# Side-chain requirements of a minibinder against a ricin B lectin domain

The site on this target, a ricin B lectin domain-containing protein from Actinomycetes, posed a problem of mixed chemistry. Its loops and a short stretch of strand presented aromatic and aliphatic side chains among hydroxyls, amides and a carboxylate. A binder had to cover the nonpolar surfaces while compensating any polar groups that it cut off from water.

Target sequence: MRRVFGSRVSRRVAALTVAAAWLGAAQTVSASATAEAYQTTITHSQSGKCLDGSLSQGVRLVSCDSGAYQQWIVSVSSAATIKHVQSGKCLDGSASQGIRLITCDGGTYQQWNTNLPGYVVKHVQSGKCLDGSVSQGVRLITCSGANYQAWYL

Starting sequence of the 64-residue helical minibinder: MFFRREVFRAFRRMKDAGASGSAIRRALRVMWNARRNDSPEARSFFERFVDRLVENAERARRRR

This is the structural model for those sequences.
């Protein structure tokens, strides 16, 4: 009677503790408080050209050259800035002024939704889309689902 | 149906766990293939996105 009582059941309870360790690993993943932006070109799908920023010439659609004027800091988000690496300025949209690079101000005119179907870059304040045209350049246009509004980020 | 947010989350988990760029690409392609219902156009958007993510992670790793 003396040792068979070694209730091995309590060791099965220890297996549940392993599940708690798994939950701890999941909580480590929840360190998602660190949103990670990434650097990329922004390529116009239809033309194969790149979004290019210049303080003297503004935001343009030009042949891709891998240069710093065509590098942008973006996030996968419903509302985030698109920052121009060379200038440190932000992509800004307005109905009256169109697409510009201006000092980052955290306002909704500088917030973009990059997490939508159709590969659009949608301007939060206006609800309009970034649009590329070889003849007309980069504009803020009503979202149409056309491939003029599809971007590689 | 390009699910950019899900791809980015998976990328970040693997990067933070120390996975190599080649391991990350493989895992994300498995994830893409499981979704099957996308066009060749959608595939191009996916591949470009993955390339940029991995390149940024490799660049950061080389700095320190």
């Amino acid at each position: 009677m003396r040792r068979v009582f070694g209730s091995r059941v309590s060791r099965r309870v220890a297996a549940l503790t392993v599940a708690a360790a798994w939950l701890g690993a999941a909580q480590t993943v929840s360190a998602s408080a660190t949103a990670e932006a990434y650097q990329t070109t922004i390529t116009h799908s239809q033309s194969g050209k790149c979004l290019d920023g210049s303080l003297s010439q503004g935001v343009r659609l030009v042949s891709c050259d891998s240069g710093a004027y065509q590098q942008w800091i973006v996030s996968v988000s419903s509302a985030a800035t698109i920052k121009h690496v060379q200038s440190g300025k932000c992509l800004d949209g307005s109905a009256s002024q169109g697409i510009r690079l201006i000092t980052c101000d955290g306002g909704t005119y500088q917030q973009w939704n990059t997490n939508l179907p159709g590969y659009v870059v949608k301007h939060v304040q206006s609800g309009k889309c970034l649009d590329g045209s070889v003849s007309q350049g980069v504009r803020l246009i009503t979202c149409s689902g056309a491939n003029y509004q599809a971007w590689y980020l | 149906m390009f699910f950019r947010r899900e791809v980015f989350r998976a990328f970040r988990r693997m990067k933070d766990a120390g996975a190599s760029g080649s391991a990350i690409r493989r895992a994300l392609r498995v994830m893409w293939n499981a979704r099957r219902n996308d066009s060749p156009e959608a595939r191009s958007f996916f591949e470009r996105f993955v390339d940029r993510l991995v390149e940024n992670a490799e660049r950061a790793r080389r700095r320190r």

All structures and binding outcomes described here were computed, and none was tested by experiment.

In the starting model, helix 1 of the binder lay against Glu36 and Val76 of the target. Helix 3 ran from the target's Tyr119 and Tyr152 to the strand bearing Tyr38, Gln39 and Thr40. Each mutant was made from the running best, initially the starting design, and compared with it.

## Phe11 to Tyr and Ser44 to Arg

The mutant combining Phe11 to Tyr with Ser44 to Arg came out far ahead in the prediction. Position 11, in helix 1, had no stable contact with the target in either form. In helix 3, Ser44 had rested against the target's Tyr152, which the arginine only grazed. Elsewhere, binder Met1 settled against target Tyr119, and binder Arg52 lost its hydrogen bond to target Thr40. These contacts did not readily explain so large a gain. Both mutations were carried forward in the new running best.

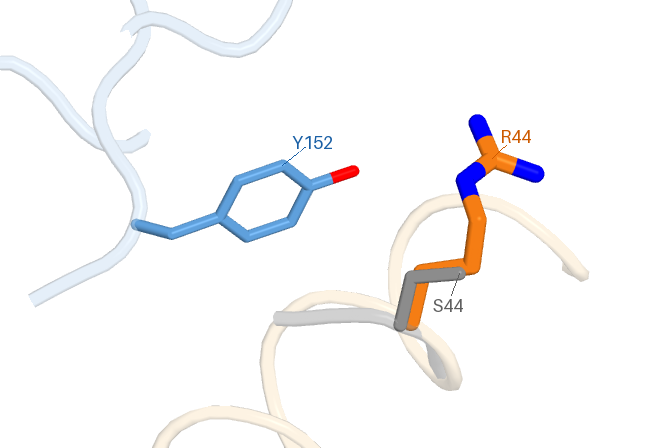
Binder Ser44 to Arg beside target Tyr152, with the old side chain in gray, the new one in orange and the target residue in blue. Dashes in these pictures mark polar contacts in a single prediction; a bond that most other predictions lack is treated as absent in the text.

## Phe49 to Ile and Arg52 to Asn

Predicted affinity was far lower after Phe49 to Ile and Arg52 to Asn. Both helix 3 residues had lain against the target's Tyr38, with Phe49 also reaching Val76 and Arg52 reaching Thr40. The mutant could not be placed reliably, so its contacts were unknown. Shortening both side chains may have left the target's strand poorly covered.

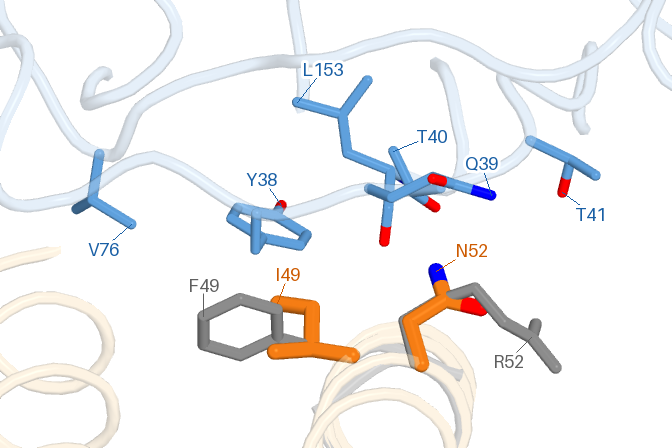
Arg52 to Asn and Phe49 to Ile, superimposed on the earlier pose near target Tyr38, Thr40 and Val76.

## Arg44 to Gln and Phe45 to Ile

Arg44 to Gln together with Phe45 to Ile put the design far behind in the prediction. Arg44 had been marginal to the interface, whereas its helix 3 neighbour Phe45 had nestled among the target's Ser45, Tyr119, Ala150, Trp151 and Tyr152. No dependable pose emerged. The missing ring was the likelier cause, since a branched isoleucine offers no broad, flat face to aromatic neighbours.

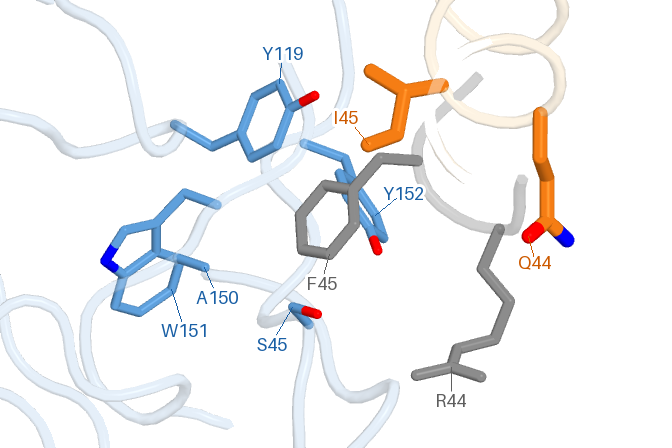
Phe45 to Ile and Arg44 to Gln, overlaid on the earlier pose with target Tyr119, Trp151 and Tyr152.

## Arg5 to Asp and Phe8 to Arg

With Arg5 to Asp and Phe8 to Arg, both in helix 1, predicted affinity was much lower. Arg5 had formed a salt bridge with the target's Glu36 and had both touched Val76 and hydrogen-bonded to its backbone. Phe8 had covered target Glu36, Tyr38 and Val76. The binder adopted a different pose in which neither new residue held a lasting contact. Charge reversal near the glutamate and loss of the nonpolar ring could each have contributed.

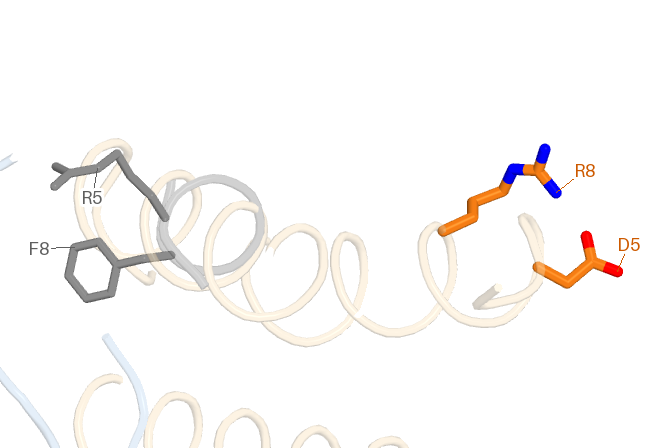
Phe8 to Arg and Arg5 to Asp, with the old binder superimposed on the new pose and no target residue near enough to draw.

## Met1 to Phe and Phe45 to Arg

The mutant bearing Met1 to Phe and Phe45 to Arg came out behind in the prediction. Its pose changed, and Phe1, in the terminal loop, did not retain the methionine's contact with target Tyr119. Arg45 hydrogen-bonded to the target's Ser66 instead of occupying the aromatic pocket that had held Phe45. The cost of burying a charge there may have favored the rearrangement.

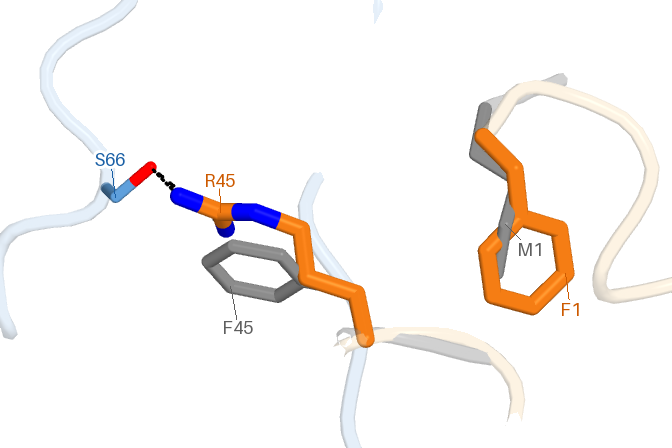
Phe45 to Arg and Met1 to Phe, with the old binder overlaid on the new pose and target Ser66 drawn.

## Arg12 to His and Phe45 to Tyr

A large drop in predicted affinity followed Arg12 to His and Phe45 to Tyr. Arg12, in helix 1, had hydrogen-bonded to the backbone of the target's Ala35, which a shorter histidine might not reach. Tyrosine preserved the ring at position 45 but added a hydroxyl, for which the pocket may have lacked room or a partner. Without a trustworthy pose, both explanations remained tentative.

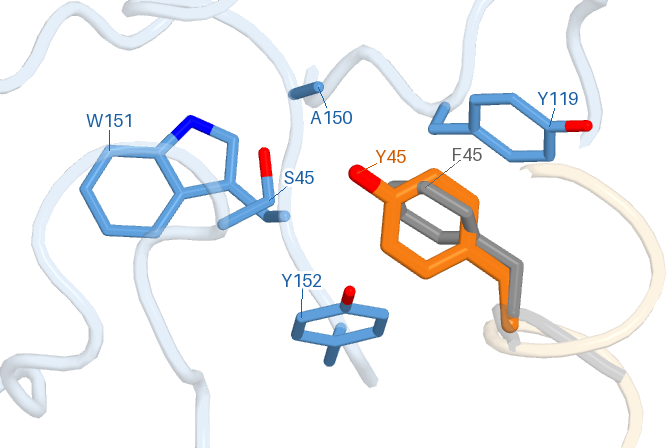
Phe45 to Tyr, placed on the earlier pose among target Ser45, Tyr119, Ala150, Trp151 and Tyr152.

## Phe45 to Leu and Leu53 to Ala

Pairing Phe45 to Leu with Leu53 to Ala left the mutant far behind in the prediction. The original residues had occupied separate patches along helix 3, Phe45 in the aromatic pocket and Leu53 against the target's Tyr38. The mutant's placement was uncertain, but both replacements were smaller and plausibly removed useful nonpolar surface.

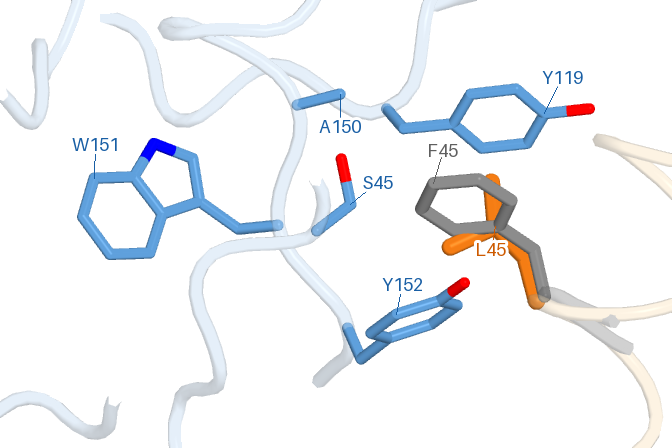
Phe45 to Leu, superimposed on the earlier pose beside target Tyr119, Trp151 and Tyr152.

## Phe2 to Ser and Arg12 to Lys

Predicted affinity was higher with Phe2 to Ser and Arg12 to Lys. In the terminal loop, Phe2 had merely brushed the target's Asn115, whereas serine formed a hydrogen bond with it. Lys12 gave up the arginine's bond to the backbone of target Ala35 and only skimmed Glu36. The salt bridges from binder Arg5 and Arg9 to that glutamate also disappeared, as did the contact between binder Met1 and target Tyr119.

A small hydroxyl side chain may have suited the polar asparagine better than a loosely placed ring, although the contacts did not fully explain a gain amid these losses. This mutant became the running best, and both mutations were retained.

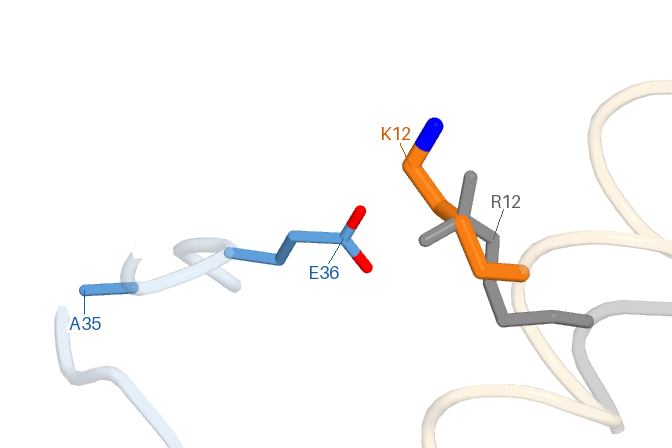
Arg12 to Lys near target Ala35 and Glu36.

## Glu41 to Pro and Phe45 to Leu

The design fell far behind in the prediction on receiving Glu41 to Pro and Phe45 to Leu. Glu41 had leaned on the target's Tyr119, which proline scarcely reached. Leu45 still met target Tyr119 and Tyr152 but no longer Ser45, Ala150 or Trp151, suggesting a partly filled pocket. Proline may also have altered the local geometry of helix 3.

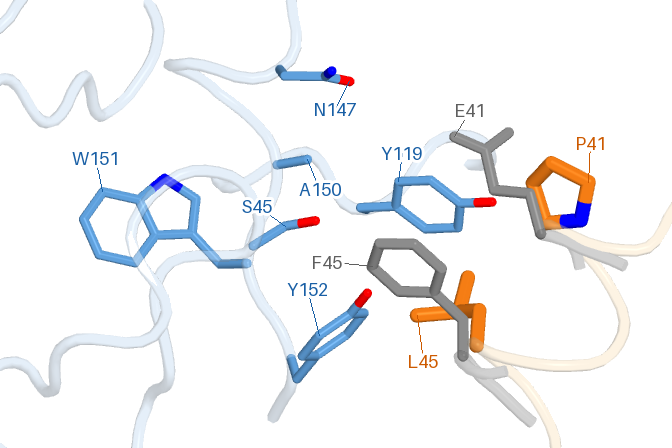
Phe45 to Leu and Glu41 to Pro, with target Tyr119, Ala150, Trp151 and Tyr152.

## Ser2 to Trp and Arg59 to Asn

Ser2 to Trp and Arg59 to Asn gave a much lower predicted affinity. The bond from Ser2 to target Asn115 vanished, along with the glancing contact between Arg59, in helix 3, and target Gln39. Neither replacement engaged the target steadily. Binder Asn56 gained contact with target Tyr38, but binder Arg5 lost its hold on target Val76, so the bulky indole may have disturbed the nearby start of helix 1.

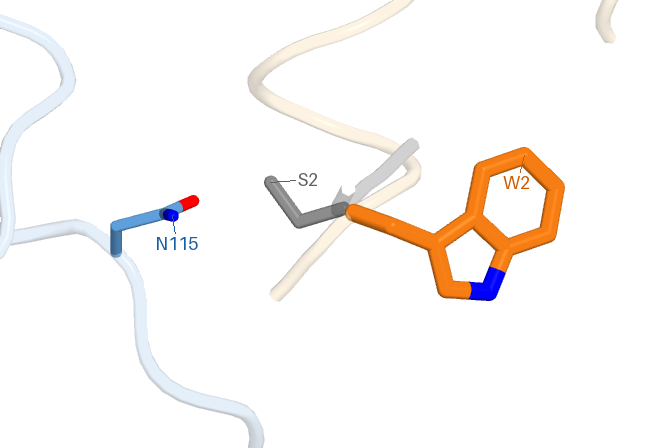
Ser2 to Trp beside target Asn115.

## Arg5 to Asp and Phe8 to Arg, with Ser2 and Lys12 present

Applied to the newer running best, Arg5 to Asp and Phe8 to Arg again came out far behind in the prediction. This time no reliable pose was obtained. Arg5 had already lost its salt bridge to target Glu36 in this background, so breaking that bridge could not account for the result. Its hold on target Val76 and the surface covered by binder Phe8 were common to both backgrounds and offered likelier explanations.

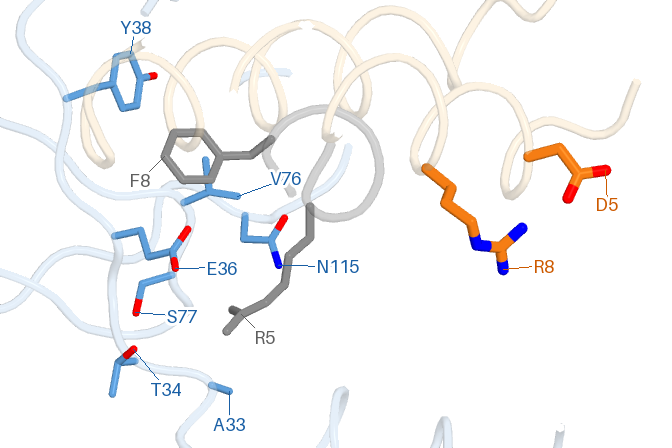
Arg5 to Asp and Phe8 to Arg, overlaid on the earlier pose near target Glu36, Tyr38 and Val76.

## Phe8 to Tyr and Phe49 to Tyr

Predicted affinity fell steeply with Phe8 to Tyr and Phe49 to Tyr. The phenylalanines had converged from helices 1 and 3 on the target's Tyr38 and Val76, and the mutant had no well-defined placement. Because only hydroxyls were added, at least one of these positions probably lay in surroundings too tight or too nonpolar for one.

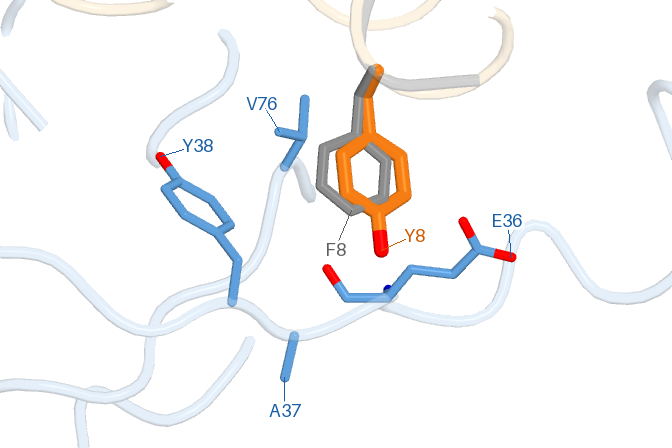
Phe8 to Tyr, set on the earlier pose with target Glu36, Ala37, Tyr38 and Val76.

## Ala42 to Arg and Asn56 to Tyr

The helix 3 mutations Ala42 to Arg and Asn56 to Tyr came out behind in the prediction. Position 42 made only faint contact with target Tyr119 before and after. Tyr56 lay against target Tyr38 and Gln39 but lacked the asparagine's hydrogen bond to the Gln39 backbone. Binder Arg4 gained a bond to the backbone of target Leu153, while binder Phe45 lost touch with target Trp151. The new contacts apparently did not compensate for those lost.

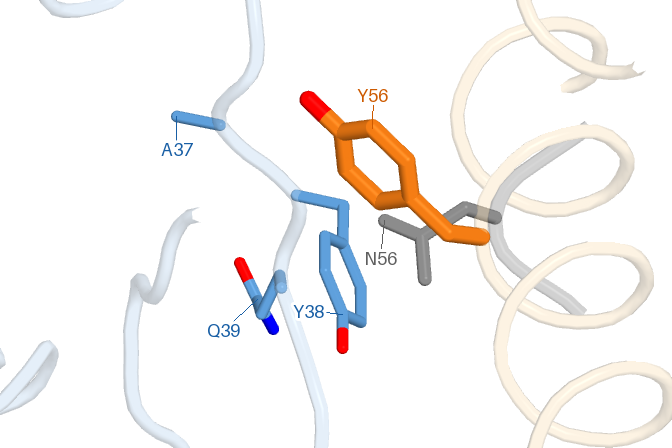
Asn56 to Tyr alongside target Ala37, Tyr38 and Gln39.

## Arg5 to Tyr and Ala42 to Arg

For Arg5 to Tyr with Ala42 to Arg, predicted affinity was lower. Tyr5 still rested on the target's Val76 but made no hydrogen bond to its backbone. Arg42 remained at the fringe of target Tyr119, against which binder Glu41 no longer lay. The missing bond was a plausible cause, although Ala42 to Arg, shared with the preceding mutant, may have carried its own cost.

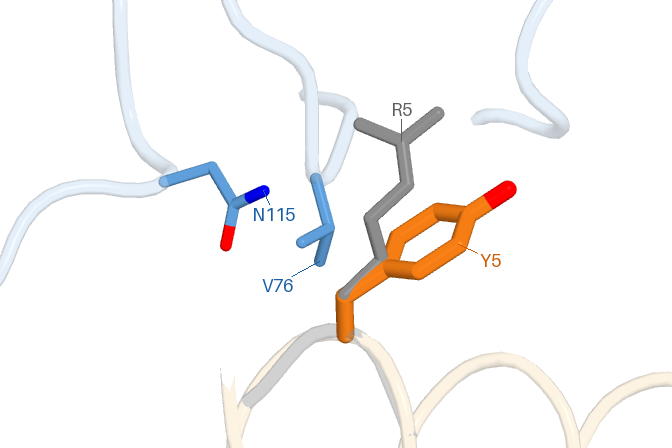
Arg5 to Tyr near target Val76 and Asn115, with the old binder superimposed on the new pose.

## Phe8 to Asp and Phe45 to Val

The prediction placed the mutant with Phe8 to Asp and Phe45 to Val far behind. No credible pose was found. In the earlier arrangement, aspartate would have brought a negative charge close to the target's Glu36, and valine would probably have been too short to fill the aromatic pocket.

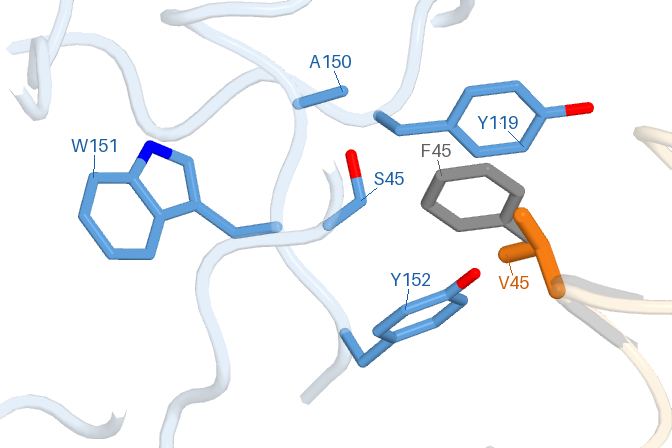
Phe45 to Val, overlaid on the earlier pose among target Tyr119, Ala150, Trp151 and Tyr152.

## Phe8 to Val and Phe45 to Leu

Phe8 to Val combined with Phe45 to Leu lowered predicted affinity greatly. Val8 touched the target's Glu36 but fell short of Tyr38 and Val76, and Leu45 again reached only Tyr119 and Tyr152. Binder Arg4 and Arg5 lost their respective hydrogen bonds to target Tyr38 and Val76, and binder Glu41 parted from target Tyr119, although binder Asn56 gained contact with Tyr38. Both replacements were nonpolar, which suggested that size and shape mattered as well as hydrophobicity.

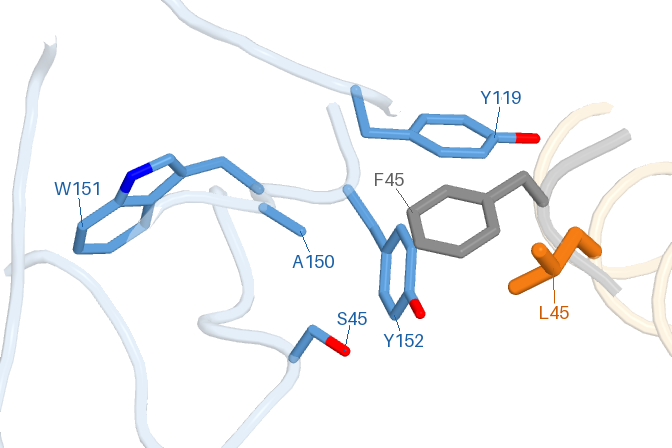
Phe45 to Leu with target Ser45, Tyr119, Ala150, Trp151 and Tyr152.

## Phe8 to Arg and Asn56 to Glu

After Phe8 to Arg and Asn56 to Glu, the design came out far behind in the prediction. Its position on the target was unresolved. Arginine would have put a charge where Phe8 had covered target Tyr38 and Val76. A charged glutamate side chain, unlike asparagine, cannot donate a hydrogen bond and may have been a poor partner for the backbone of target Gln39.

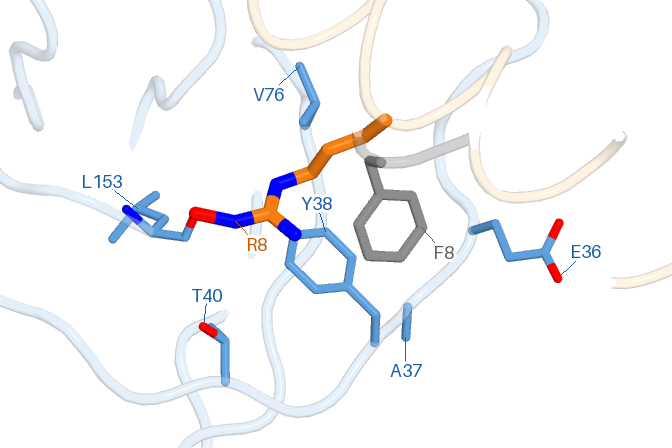
Phe8 to Arg with target Glu36, Tyr38 and Val76.

## The best design and the preferences of the site

The best design overall carried Phe2 to Ser, Phe11 to Tyr, Arg12 to Lys and Ser44 to Arg. It came out far ahead of the starting design in the prediction, and its interface was modelled with confidence.

Final sequence: MSFRREVFRAYKRMKDAGASGSAIRRALRVMWNARRNDSPEARRFFERFVDRLVENAERARRRR

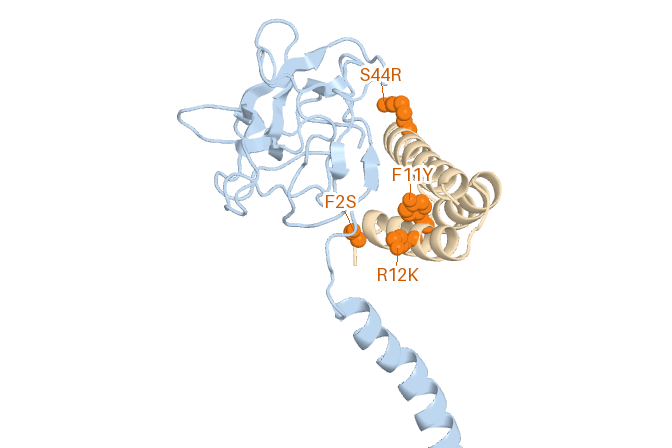
The whole final complex, with the target in pale blue, the binder in pale orange and side chains that differ from the start as orange spheres.

The predictions favored phenylalanine at binder positions 8, 45 and 49. Phe45 filled the pocket formed by target Ser45, Tyr119, Ala150, Trp151 and Tyr152, while Phe8 and Phe49 together covered target Tyr38 and Val76, with Leu53 alongside. Every mutant that replaced one of these rings had lower predicted affinity. Mutations always came in pairs, however, so this reading rested on a recurring pattern, best supported at positions 8 and 45.

Around the rings, the predictions favored side chains able to form hydrogen bonds: a small serine at position 2 for target Asn115, arginine at position 5 for the Val76 backbone, and asparagine at position 56 for the Gln39 backbone. In the final model, binder Arg4 also bonded to target Tyr38 and the Thr114 backbone, and binder Arg52 to target Thr40, Thr41 and Thr43. Binder Glu41 and Arg48 flanked the aromatic pocket. Salt bridges to target Glu36 appeared dispensable.

The changes to avoid, on these predictions, were aliphatic, charged or even tyrosine replacements for the central phenylalanines and, less certainly, bulky aromatic residues in place of the hydrogen-bonding side chains at the rim.